Nanobody design against nucleoid-associated protein E3V55_01005

The target was the bacterial nucleoid-associated protein E3V55_01005: MKFDIDNILQQAQKMQSQLEKVQKELEEVEVEGSAGGGMVTVKVNGKQELTAIKIEPEVLSEDVEMLEDLVLAAINQAISRSKQSAEEHMQKVTGGLMGNLPGGMKMPFPGS

The starting nanobody, numbered sequentially along its chain, was: EVQLVESGGGLVQAGGSLRLSCVASGITVETARLAWYRQPPGNERDWVATIGRKSVLYADSVKGRFTVSRDNAKNTLYLQMNSLEPEDTATYYCWDLVRDIWGQGTLVTVSS

Structure prediction before any mutation:
């Protein structure tokens, strides 16, 4: 029995194209985390890369450990939301495609 | 393995009080970076308080009514909630900011 190498190659090329599309889409995703009622706000893209931080001046009257805690909280929230947004984007892109793939292949998520 | 376990939730009438507990294992409450969050029904998690080395920072909505304390001997973080309002109805979570670990939550229902 001979395997059809051309069909396997076509499926691999289609998968590679979809992965590139997903990576580009995730770069355009932006999510936000915040702490202290908005005193610290962090933006993260869908690849879990921090793109911005904003610190309200009122928090500077607190000790440095409190600022560090608020920054950590905002970053962790932003990263958590980025992971969820990336998962949702993978579901949207792969929902119809996964039904056509042999063996139910899953698209990799960036990060983690 | 790090675990956080919240307890002390329940049904209380407006104007009443509750004390929530967050018992930690695998970390030391005295040195851990911890926060209280709450999730009102059908809403996102809201920040309640962050416990710093020297002080506690509270959300404006709970300031003056809620008090955070530690019992290092019991490895427990407390949230004393006074003058409860129906808007305080939520599942309350203890959160380790550094490890991004949440407890399972404890439900507080405040009736009018």
């Amino acid at each position: 029995m001979k395997f059809d190498i051309d069909n396997i190659l076509q499926q691999a090329q289609k998968m590679q194209s979809q992965l590139e599309k997903v990576q580009k889409e995730l770069e355009e995703v932006e999510v936000e985390g915040s702490a202290g009622g908005g005193m610290v706000t962090v933006k993260v893209n869908g690849k879990q890369e921090l793109t911005a931080i904003k610190i309200e001046p009122e928090v500077l009257s607190e000790d440095v450990e409190m600022l560090e805690d608020l920054v950590l909280a905002a970053i962790n929230q932003a990263i958590s939301r980025s992971k969820q947004s990336a998962e949702e984007h993978m579901q949207k892109v792969t929902g119809g495609l996964m039904g056509n793939l042999p063996g139910g292949m899953k698209m990799p998520f960036p990060g983690s | 393995e790090v675990q956080l376990v919240e307890s002390g939730g329940g049904l209380v009438q407006a104007g009443g009080s509750l004390r929530l507990s967050c018992v930690a294992s695998g970390i030391t409450v005295e040195t851990a970076r911890l926060a209280w969050y709450r999730q009102p029904p059908g809403n996102e998690r809201d920040w309640v308080a962050t416990i710093g080395r020297k002080s506690v920072l509270y959300a404006d909505s709970v300031k003056g009514r809620f008090t955070v304390s530690r019992d290092n001997a019991k490895n427990t973080l407390y949230l004393q909630m006074n003058s409860l309002e129906p808007e305080d109805t939520a599942t309350y979570y203890c959160w380790d900011l550094v490890r991004d670990i949440w407890g399972q939550g404890t439900l507080v229902t405040v009736s009018s």

All structures and binding effects described here were computed, and none was measured.

Trial 1. The binder received valine in place of Gly52 and proline in place of Arg53, both in CDR2. Gly52 had grazed the target's Met66 and Asp69, while Arg53 lay against its Glu65 in a salt bridge. Predicted binding was weaker, and the variant could not be placed reliably on the target. Proline cannot replace the arginine's charge, and both new residues restrict the backbone, so either mutation could have been responsible.

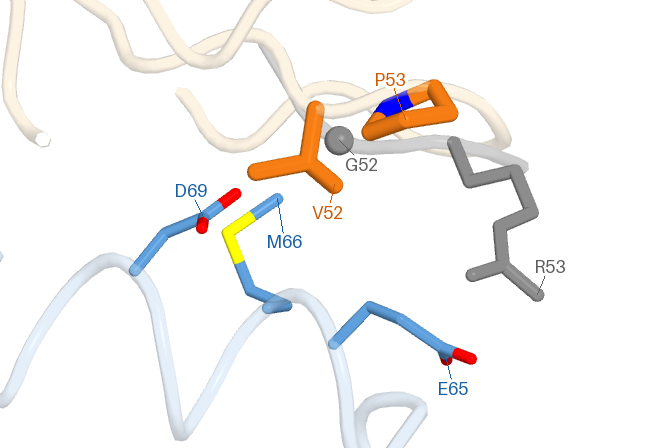
Valine in place of Gly52 and proline in place of Arg53 near the target's Glu65, Met66 and Asp69, with old side chains gray, new ones orange and target residues blue. Throughout, dashed lines are the polar contacts of just the one model drawn; the description keeps to bonds found in a majority of the models.

Trial 2. Histidine went in place of Gly52 and tyrosine in place of Leu57. The leucine, also in CDR2, had rested on a hydrophobic patch formed by the target's Met39, Met66 and Leu70. The pair gave weaker predicted binding, with no dependable binding pose. Two added rings may have crowded the area around Met66, though their effects could not be separated.

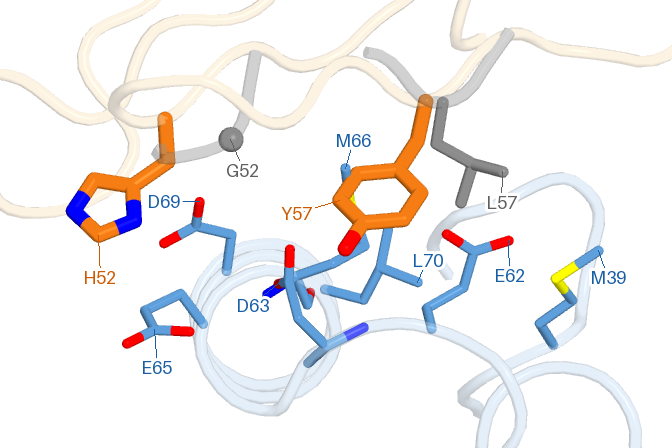
Histidine in place of Gly52 and tyrosine in place of Leu57, with the target's Met39, Met66, Asp69 and Leu70.

Trial 3. This trial put methionine in place of Ser55 in CDR2 and histidine in place of Asp100 in CDR3. The serine had been in marginal contact with the target's Glu62, Asp63 and Met66, and the aspartate with its Asn76. Binding was predicted to be weaker, and the complex became uncertain. Such light contacts did little to explain the result, although a long nonpolar side chain might suit the acidic Glu62–Asp63 loop poorly.

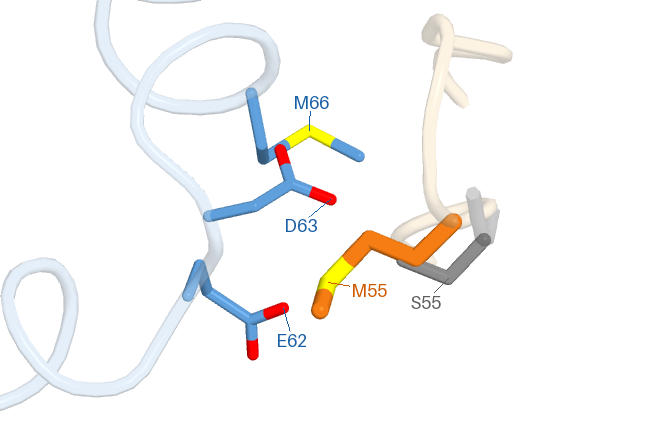
Methionine in place of Ser55, beside the target's Glu62, Asp63 and Met66.

Trial 4. The only mutation was glycine in place of Leu57, the residue covering the target's Met39, Met66 and Leu70. Predicted binding weakened, and no convincing pose remained. Removing the side chain presumably took away hydrophobic burial and loosened CDR2, which suggested that this leucine was an anchor.

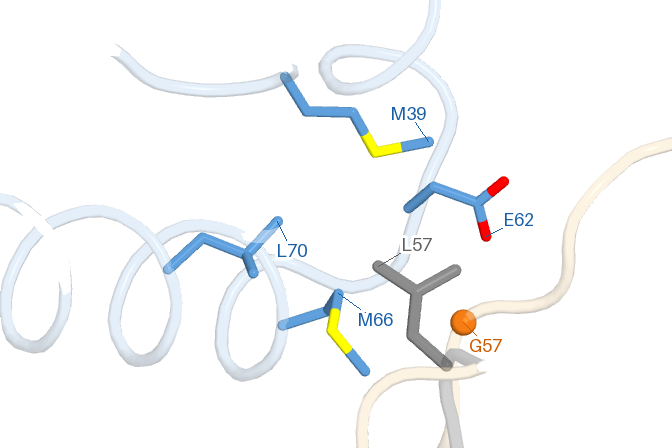
Glycine in place of Leu57, facing the target's Met39, Glu62, Met66 and Leu70.

Trial 5. Histidine in place of Gly52, at the edge of the target's Met66 and Asp69, was combined with serine in place of Trp95. That CDR3 tryptophan had lain against Ala73 and Asn76 on the target's helix. The result was weaker predicted binding without a trustworthy pose. Serine could not cover the surface that an indole ring had, but the histidine might also have been at fault.

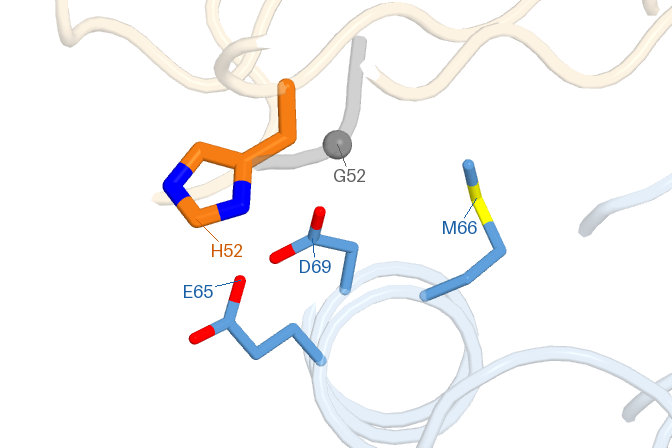
Histidine in place of Gly52, near the target's Glu65, Met66 and Asp69.

Trial 6. CDR3 took threonine in place of Val98, which had just reached the target's Leu72 and Asn76. Predicted binding was essentially unchanged, and the starting design remained the incumbent. The threonine only brushed Leu72, and elsewhere the binder's Arg53 lost its salt bridge to the target's Glu65. Exchanging one small branched side chain for another probably mattered little where there was so little contact.

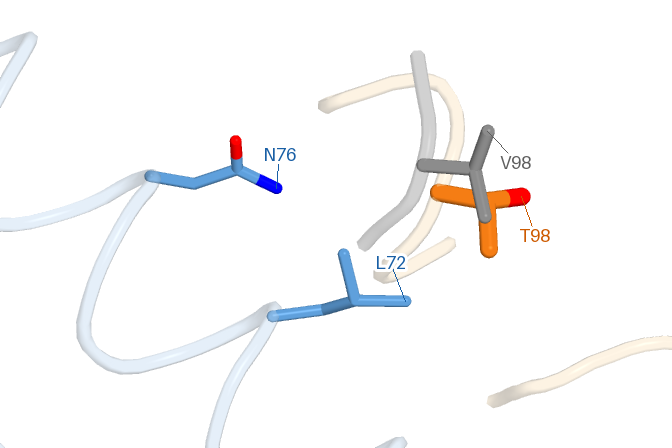
Threonine in place of Val98, next to the target's Leu72 and Asn76.

Trial 7. The mutations were serine in place of Gly52 and aspartate in place of Val98, at sites in faint contact with the target's Met66 and Asp69 and its Leu72 and Asn76, respectively. Predicted binding stayed about level, so neither was kept. Ser52 skimmed the same residues as the glycine, and Asp98 skimmed only Asn76. The binder's Lys54 gained packing and a salt bridge with the target's Glu65, while Arg53 lost its packing there, Thr50 left the target's Met66, and Arg33 lost its bridge to the target's Glu68. These shifts may have offset one another.

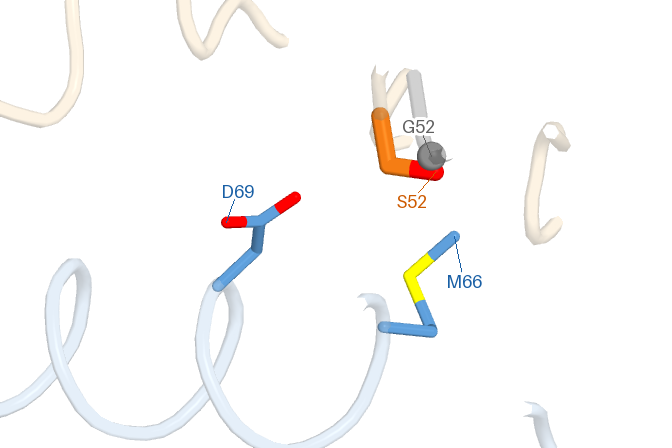
Serine in place of Gly52, by the target's Met66 and Asp69.

Trial 8. Aspartate went in place of Lys54 and alanine in place of Asp100. The old residues had made only glancing contact with the target's Asp63 and Asn76, respectively. There was no clear change in predicted binding, and the incumbent stood. Asp54 brought a like charge close to Asp63, Ala100 made no consistent contact, and the binder's Arg33 lost its salt bridge to the target's Glu68. Both sites seemed peripheral in this pose, which may explain why the repulsion was tolerated.

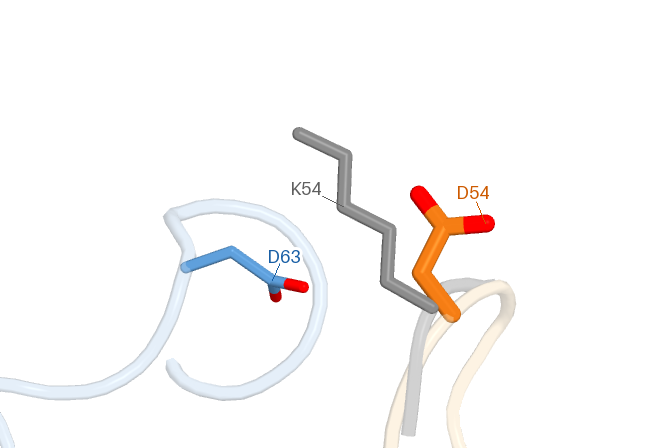
Aspartate in place of Lys54, near the target's Asp63.

Trial 9. The binder was given phenylalanine in place of Val98, on the fringe of the target's Leu72 and Asn76. Predicted binding was stronger, and this variant became the incumbent. The ring settled against the target's Asp69 and Leu72, and the binder's Ser55 gained a hydrogen bond to the target's Asp63. In exchange, the binder's Arg33, Trp95 and Leu97 lost contacts with Glu68, Ala73 and Asp69, respectively. The larger side chain probably covered helix surface that valine and threonine were too short to reach.

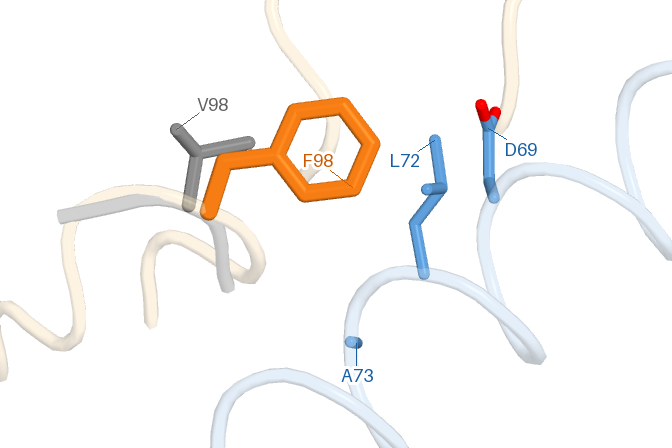
Phenylalanine in place of Val98, with the target's Asp69, Leu72 and Ala73.

Trial 10. Glycine was tried in place of Ser55, which now formed a hydrogen bond with the target's Asp63. Predicted binding fell below the incumbent's, and the binding mode was no longer well defined. Loss of the hydroxyl was a likely cause, perhaps along with added flexibility in CDR2.

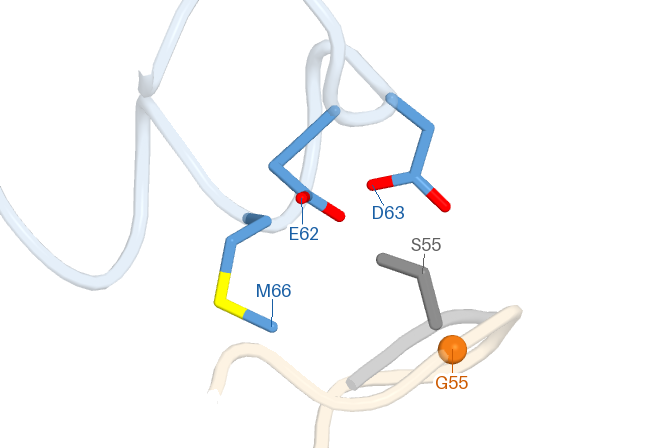
Glycine in place of Ser55, beside the target's Glu62, Asp63 and Met66.

Trial 11. This variant carried arginine in place of Val56 and tyrosine in place of Leu57. The valine had grazed the target's Glu62 and Met66, and in the incumbent the leucine sat against Met39, Glu62 and Met66. Predicted binding was much weaker, with no reliable pose. Tyrosine had now appeared in two weaker variants, hinting at a poor fit for its ring, but it was never tested alone.

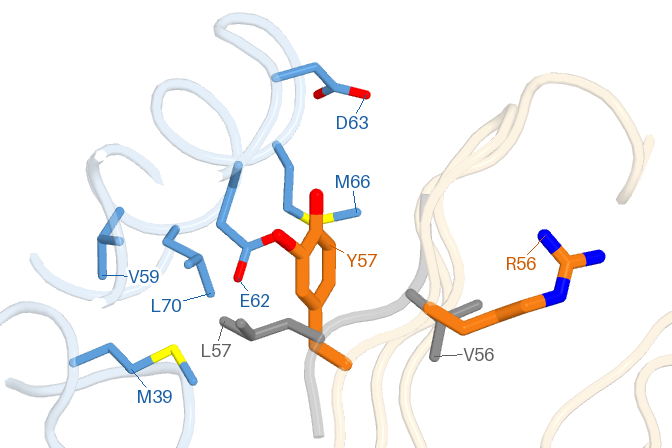
Arginine in place of Val56 and tyrosine in place of Leu57, near the target's Met39, Glu62, Met66 and Leu70.

Trial 12. Phenylalanine went in place of Ser55, the partner of the target's Asp63, and threonine in place of Phe98, which had leaned on the target's Asp69 and Leu72. Binding was predicted to be far weaker, and the variant found no settled position. The pair removed both the hydroxyl and the ring behind the contacts gained in trial 9, so each loss may have contributed.

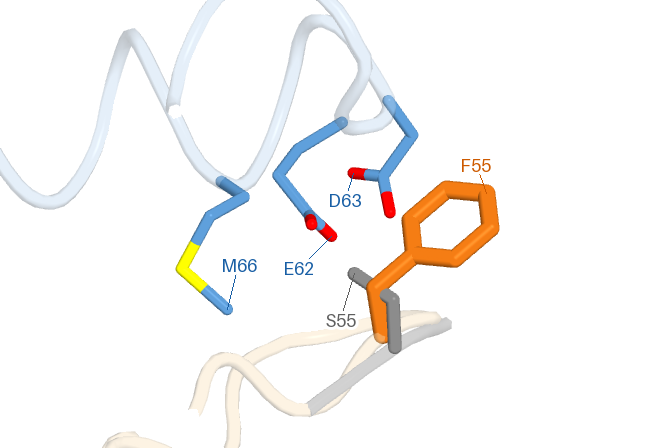
Phenylalanine in place of Ser55, close to the target's Glu62, Asp63 and Met66.

Trial 13. The single mutation was arginine in place of Leu57, whose neighbors on the target were Met39, Glu62 and Met66. It made predicted binding much weaker and left the pose in doubt. Although acidic residues were nearby, the methionines probably made a poor setting for a charged group. Together with the glycine and tyrosine variants, this pointed to a need for a medium-sized aliphatic side chain.

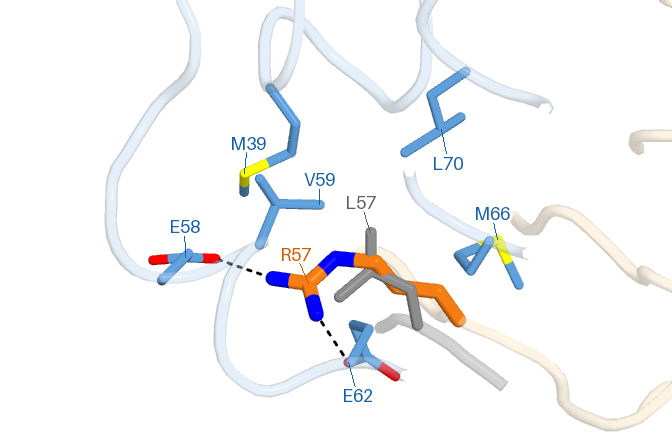
Arginine in place of Leu57, among the target's Met39, Glu58, Val59, Glu62, Met66 and Leu70.

Trial 14. CDR3 received glutamate in place of Leu97, which had rested on the target's Ala73. Predicted binding became much stronger, and the mutation joined Phe98 in the incumbent. Glu97 lay against the target's Ala35, formed a hydrogen bond with the backbone of Gly36, and made a backbone hydrogen bond to Gln77. The binder's Arg53 gained a salt bridge to the target's Glu68, plus packing and a backbone hydrogen bond with Asp69, which Phe98 no longer covered. A carboxylate can accept a hydrogen bond from an exposed backbone amide, as leucine's side chain cannot, and this may have secured a better overall pose.

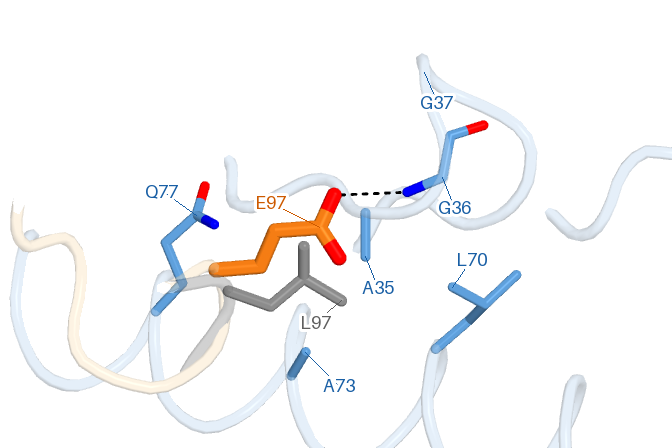
Glutamate in place of Leu97, with the target's Ala35, Gly36, Gly37, Ala73 and Gln77.

Trial 15. Isoleucine went in place of Arg33 in CDR1, and glutamate in place of Phe98. The arginine had contacted the target's Asp69 and Ala73, forming a salt bridge with the former, and the ring now lay along Leu72, Ala73 and Asn76. Predicted binding strengthened, and both mutations were carried forward. Ile33 kept the packing without the bridge. Glu98 lay against Ala73 and Asn76, formed a hydrogen bond with Asn76, and made a backbone-to-backbone hydrogen bond with the target's Gln77. These polar contacts may have outweighed the lost ring and bridge, but neither mutation could be credited alone.

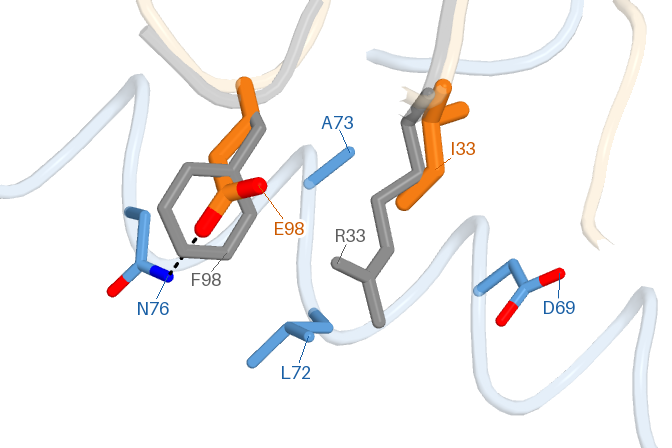
Isoleucine in place of Arg33 and glutamate in place of Phe98, along the target's Asp69, Leu72, Ala73 and Asn76.

Trial 16. The binder took lysine in place of Gly52, which still only skimmed the target's Met66 and Asp69, and leucine in place of Glu97, which had engaged Ala35, Gly36 and Gln77. Far weaker predicted binding followed, with no credible pose. The leucine gave up the side-chain hydrogen bond, and the lysine may have been too long for the space at position 52.

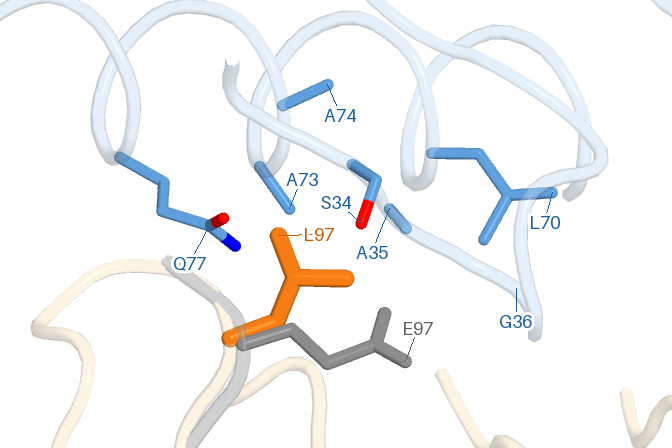
Leucine in place of Glu97, near the target's Ala35, Gly36, Leu70, Ala73 and Gln77.

Trial 17. Leucine in place of Glu97, the residue bonded to the target's Gly36 backbone, was tested alone. Predicted binding was weaker. Leu97 touched the target's Ala35 and Ala73 and kept the backbone bond to Gln77, but the Gly36 bond disappeared, as did Glu98's backbone bond to Gln77. The binder's Thr50 moved from the target's Gly36 to Leu70, and its Trp47 and Leu57 gained contact with the target's Met39. The extra hydrophobic contact apparently could not replace the hydrogen bonds. The milder loss also suggested that Lys52 had added to the damage in trial 16.

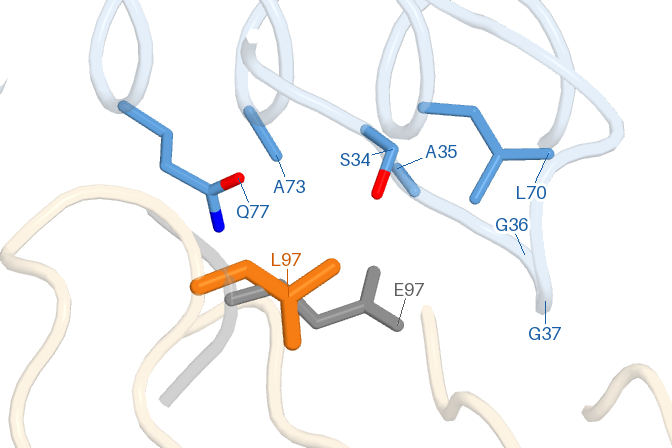
Leucine in place of Glu97, with the target's Ala35, Gly36, Gly37, Ala73 and Gln77.

Trial 18. Lysine went in place of Ile33, which sat on the target's Asp69 and Ala73, and aspartate in place of Thr50, a CDR2 residue touching its Gly36. Predicted binding hardly moved, and the incumbent was retained. Lys33 kept the packing and added a salt bridge to Asp69, while Asp50 formed a hydrogen bond with the Gly36 backbone and reached the target's Leu70. The binder's Trp47 gained contact with Met39 and its Glu97 with Ala73. However, Glu97 lost its own bond to Gly36, and Arg53 and Glu98 lost hydrogen bonds to the backbones of the target's Glu65 and Gln77. The two acidic side chains may simply have competed for the same loop.

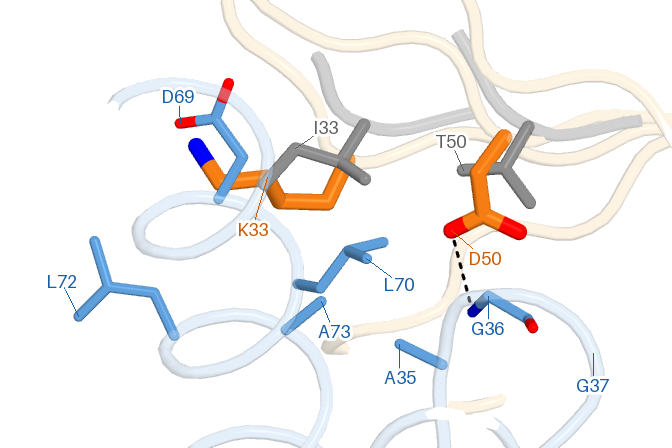
Lysine in place of Ile33 and aspartate in place of Thr50, near the target's Gly36, Asp69, Leu70 and Ala73.

Trial 19. Asparagine was put in place of Gly52, at the margin of the target's Met66 and Asp69. Predicted binding was comparable to the incumbent's, and the mutation was not kept. Asn52 pressed against both residues and formed a hydrogen bond with Asp69, but the binder's Arg53 lost its packing and hydrogen bond with the target's Glu65 and its salt bridge to Glu68. A small polar residue appeared to fit here, though at its neighbor's expense.

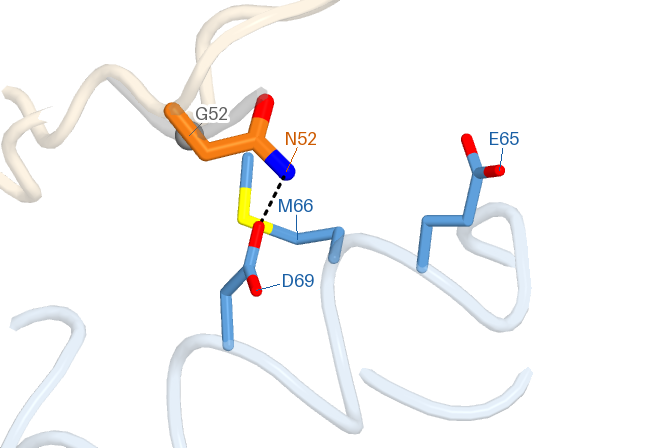
Asparagine in place of Gly52, beside the target's Glu65, Met66 and Asp69.

The best design overall came from trial 15 and carried isoleucine in place of Arg33, glutamate in place of Leu97 and glutamate in place of Val98. Its predicted binding was much stronger than the starting design's, and its interface was modelled with confidence. Its sequence was: EVQLVESGGGLVQAGGSLRLSCVASGITVETAILAWYRQPPGNERDWVATIGRKSVLYADSVKGRFTVSRDNAKNTLYLQMNSLEPEDTATYYCWDEERDIWGQGTLVTVSS

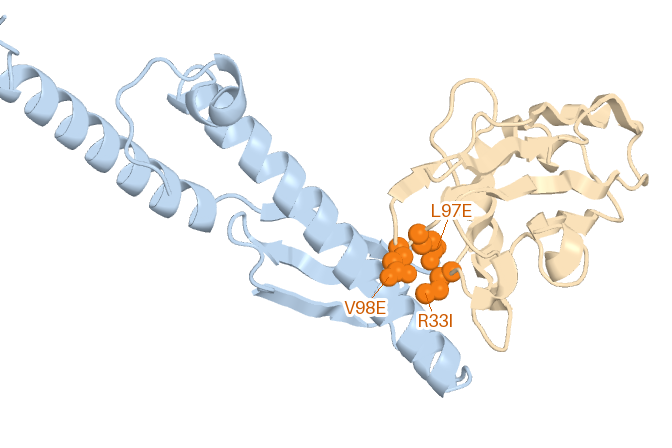
The final complex, with the target pale blue, the binder pale orange and the side chains that differ from the start shown as orange spheres.

The predictions favored a binder that met the target's acidic residues with CDR2 and its Gly36 loop and the Asn76–Arg81 stretch of helix with CDR3. In CDR2, basic Arg53 and Lys54 paired with the target's Glu65, Glu68 and Asp69, the hydroxyl of Ser55 bonded to its Asp63, and aliphatic Leu57 covered its Glu62 and Met66. In CDR3, glutamate at position 97 had the clearest support, reaching the target's Gly36 backbone and outperforming leucine in both directions of the swap. The binder's Glu98 bonded to Asn76 and Gln77, its Trp95 lay against Gln77, and its Asp100 bridged to Arg81. The binder's Trp47 and Thr50 rested on the glycine loop, while position 33 covered the target's Asp69 and Ala73 and did not seem to need a charge.

The predictions argued against shrinking or charging Leu57, removing the Ser55 hydroxyl and returning position 97 to leucine. Position 52 tolerated glycine, serine and asparagine, whereas valine, histidine and lysine there appeared only in weaker variants, always alongside another mutation. Added polar contacts brought no predicted gain when existing ones were lost in exchange.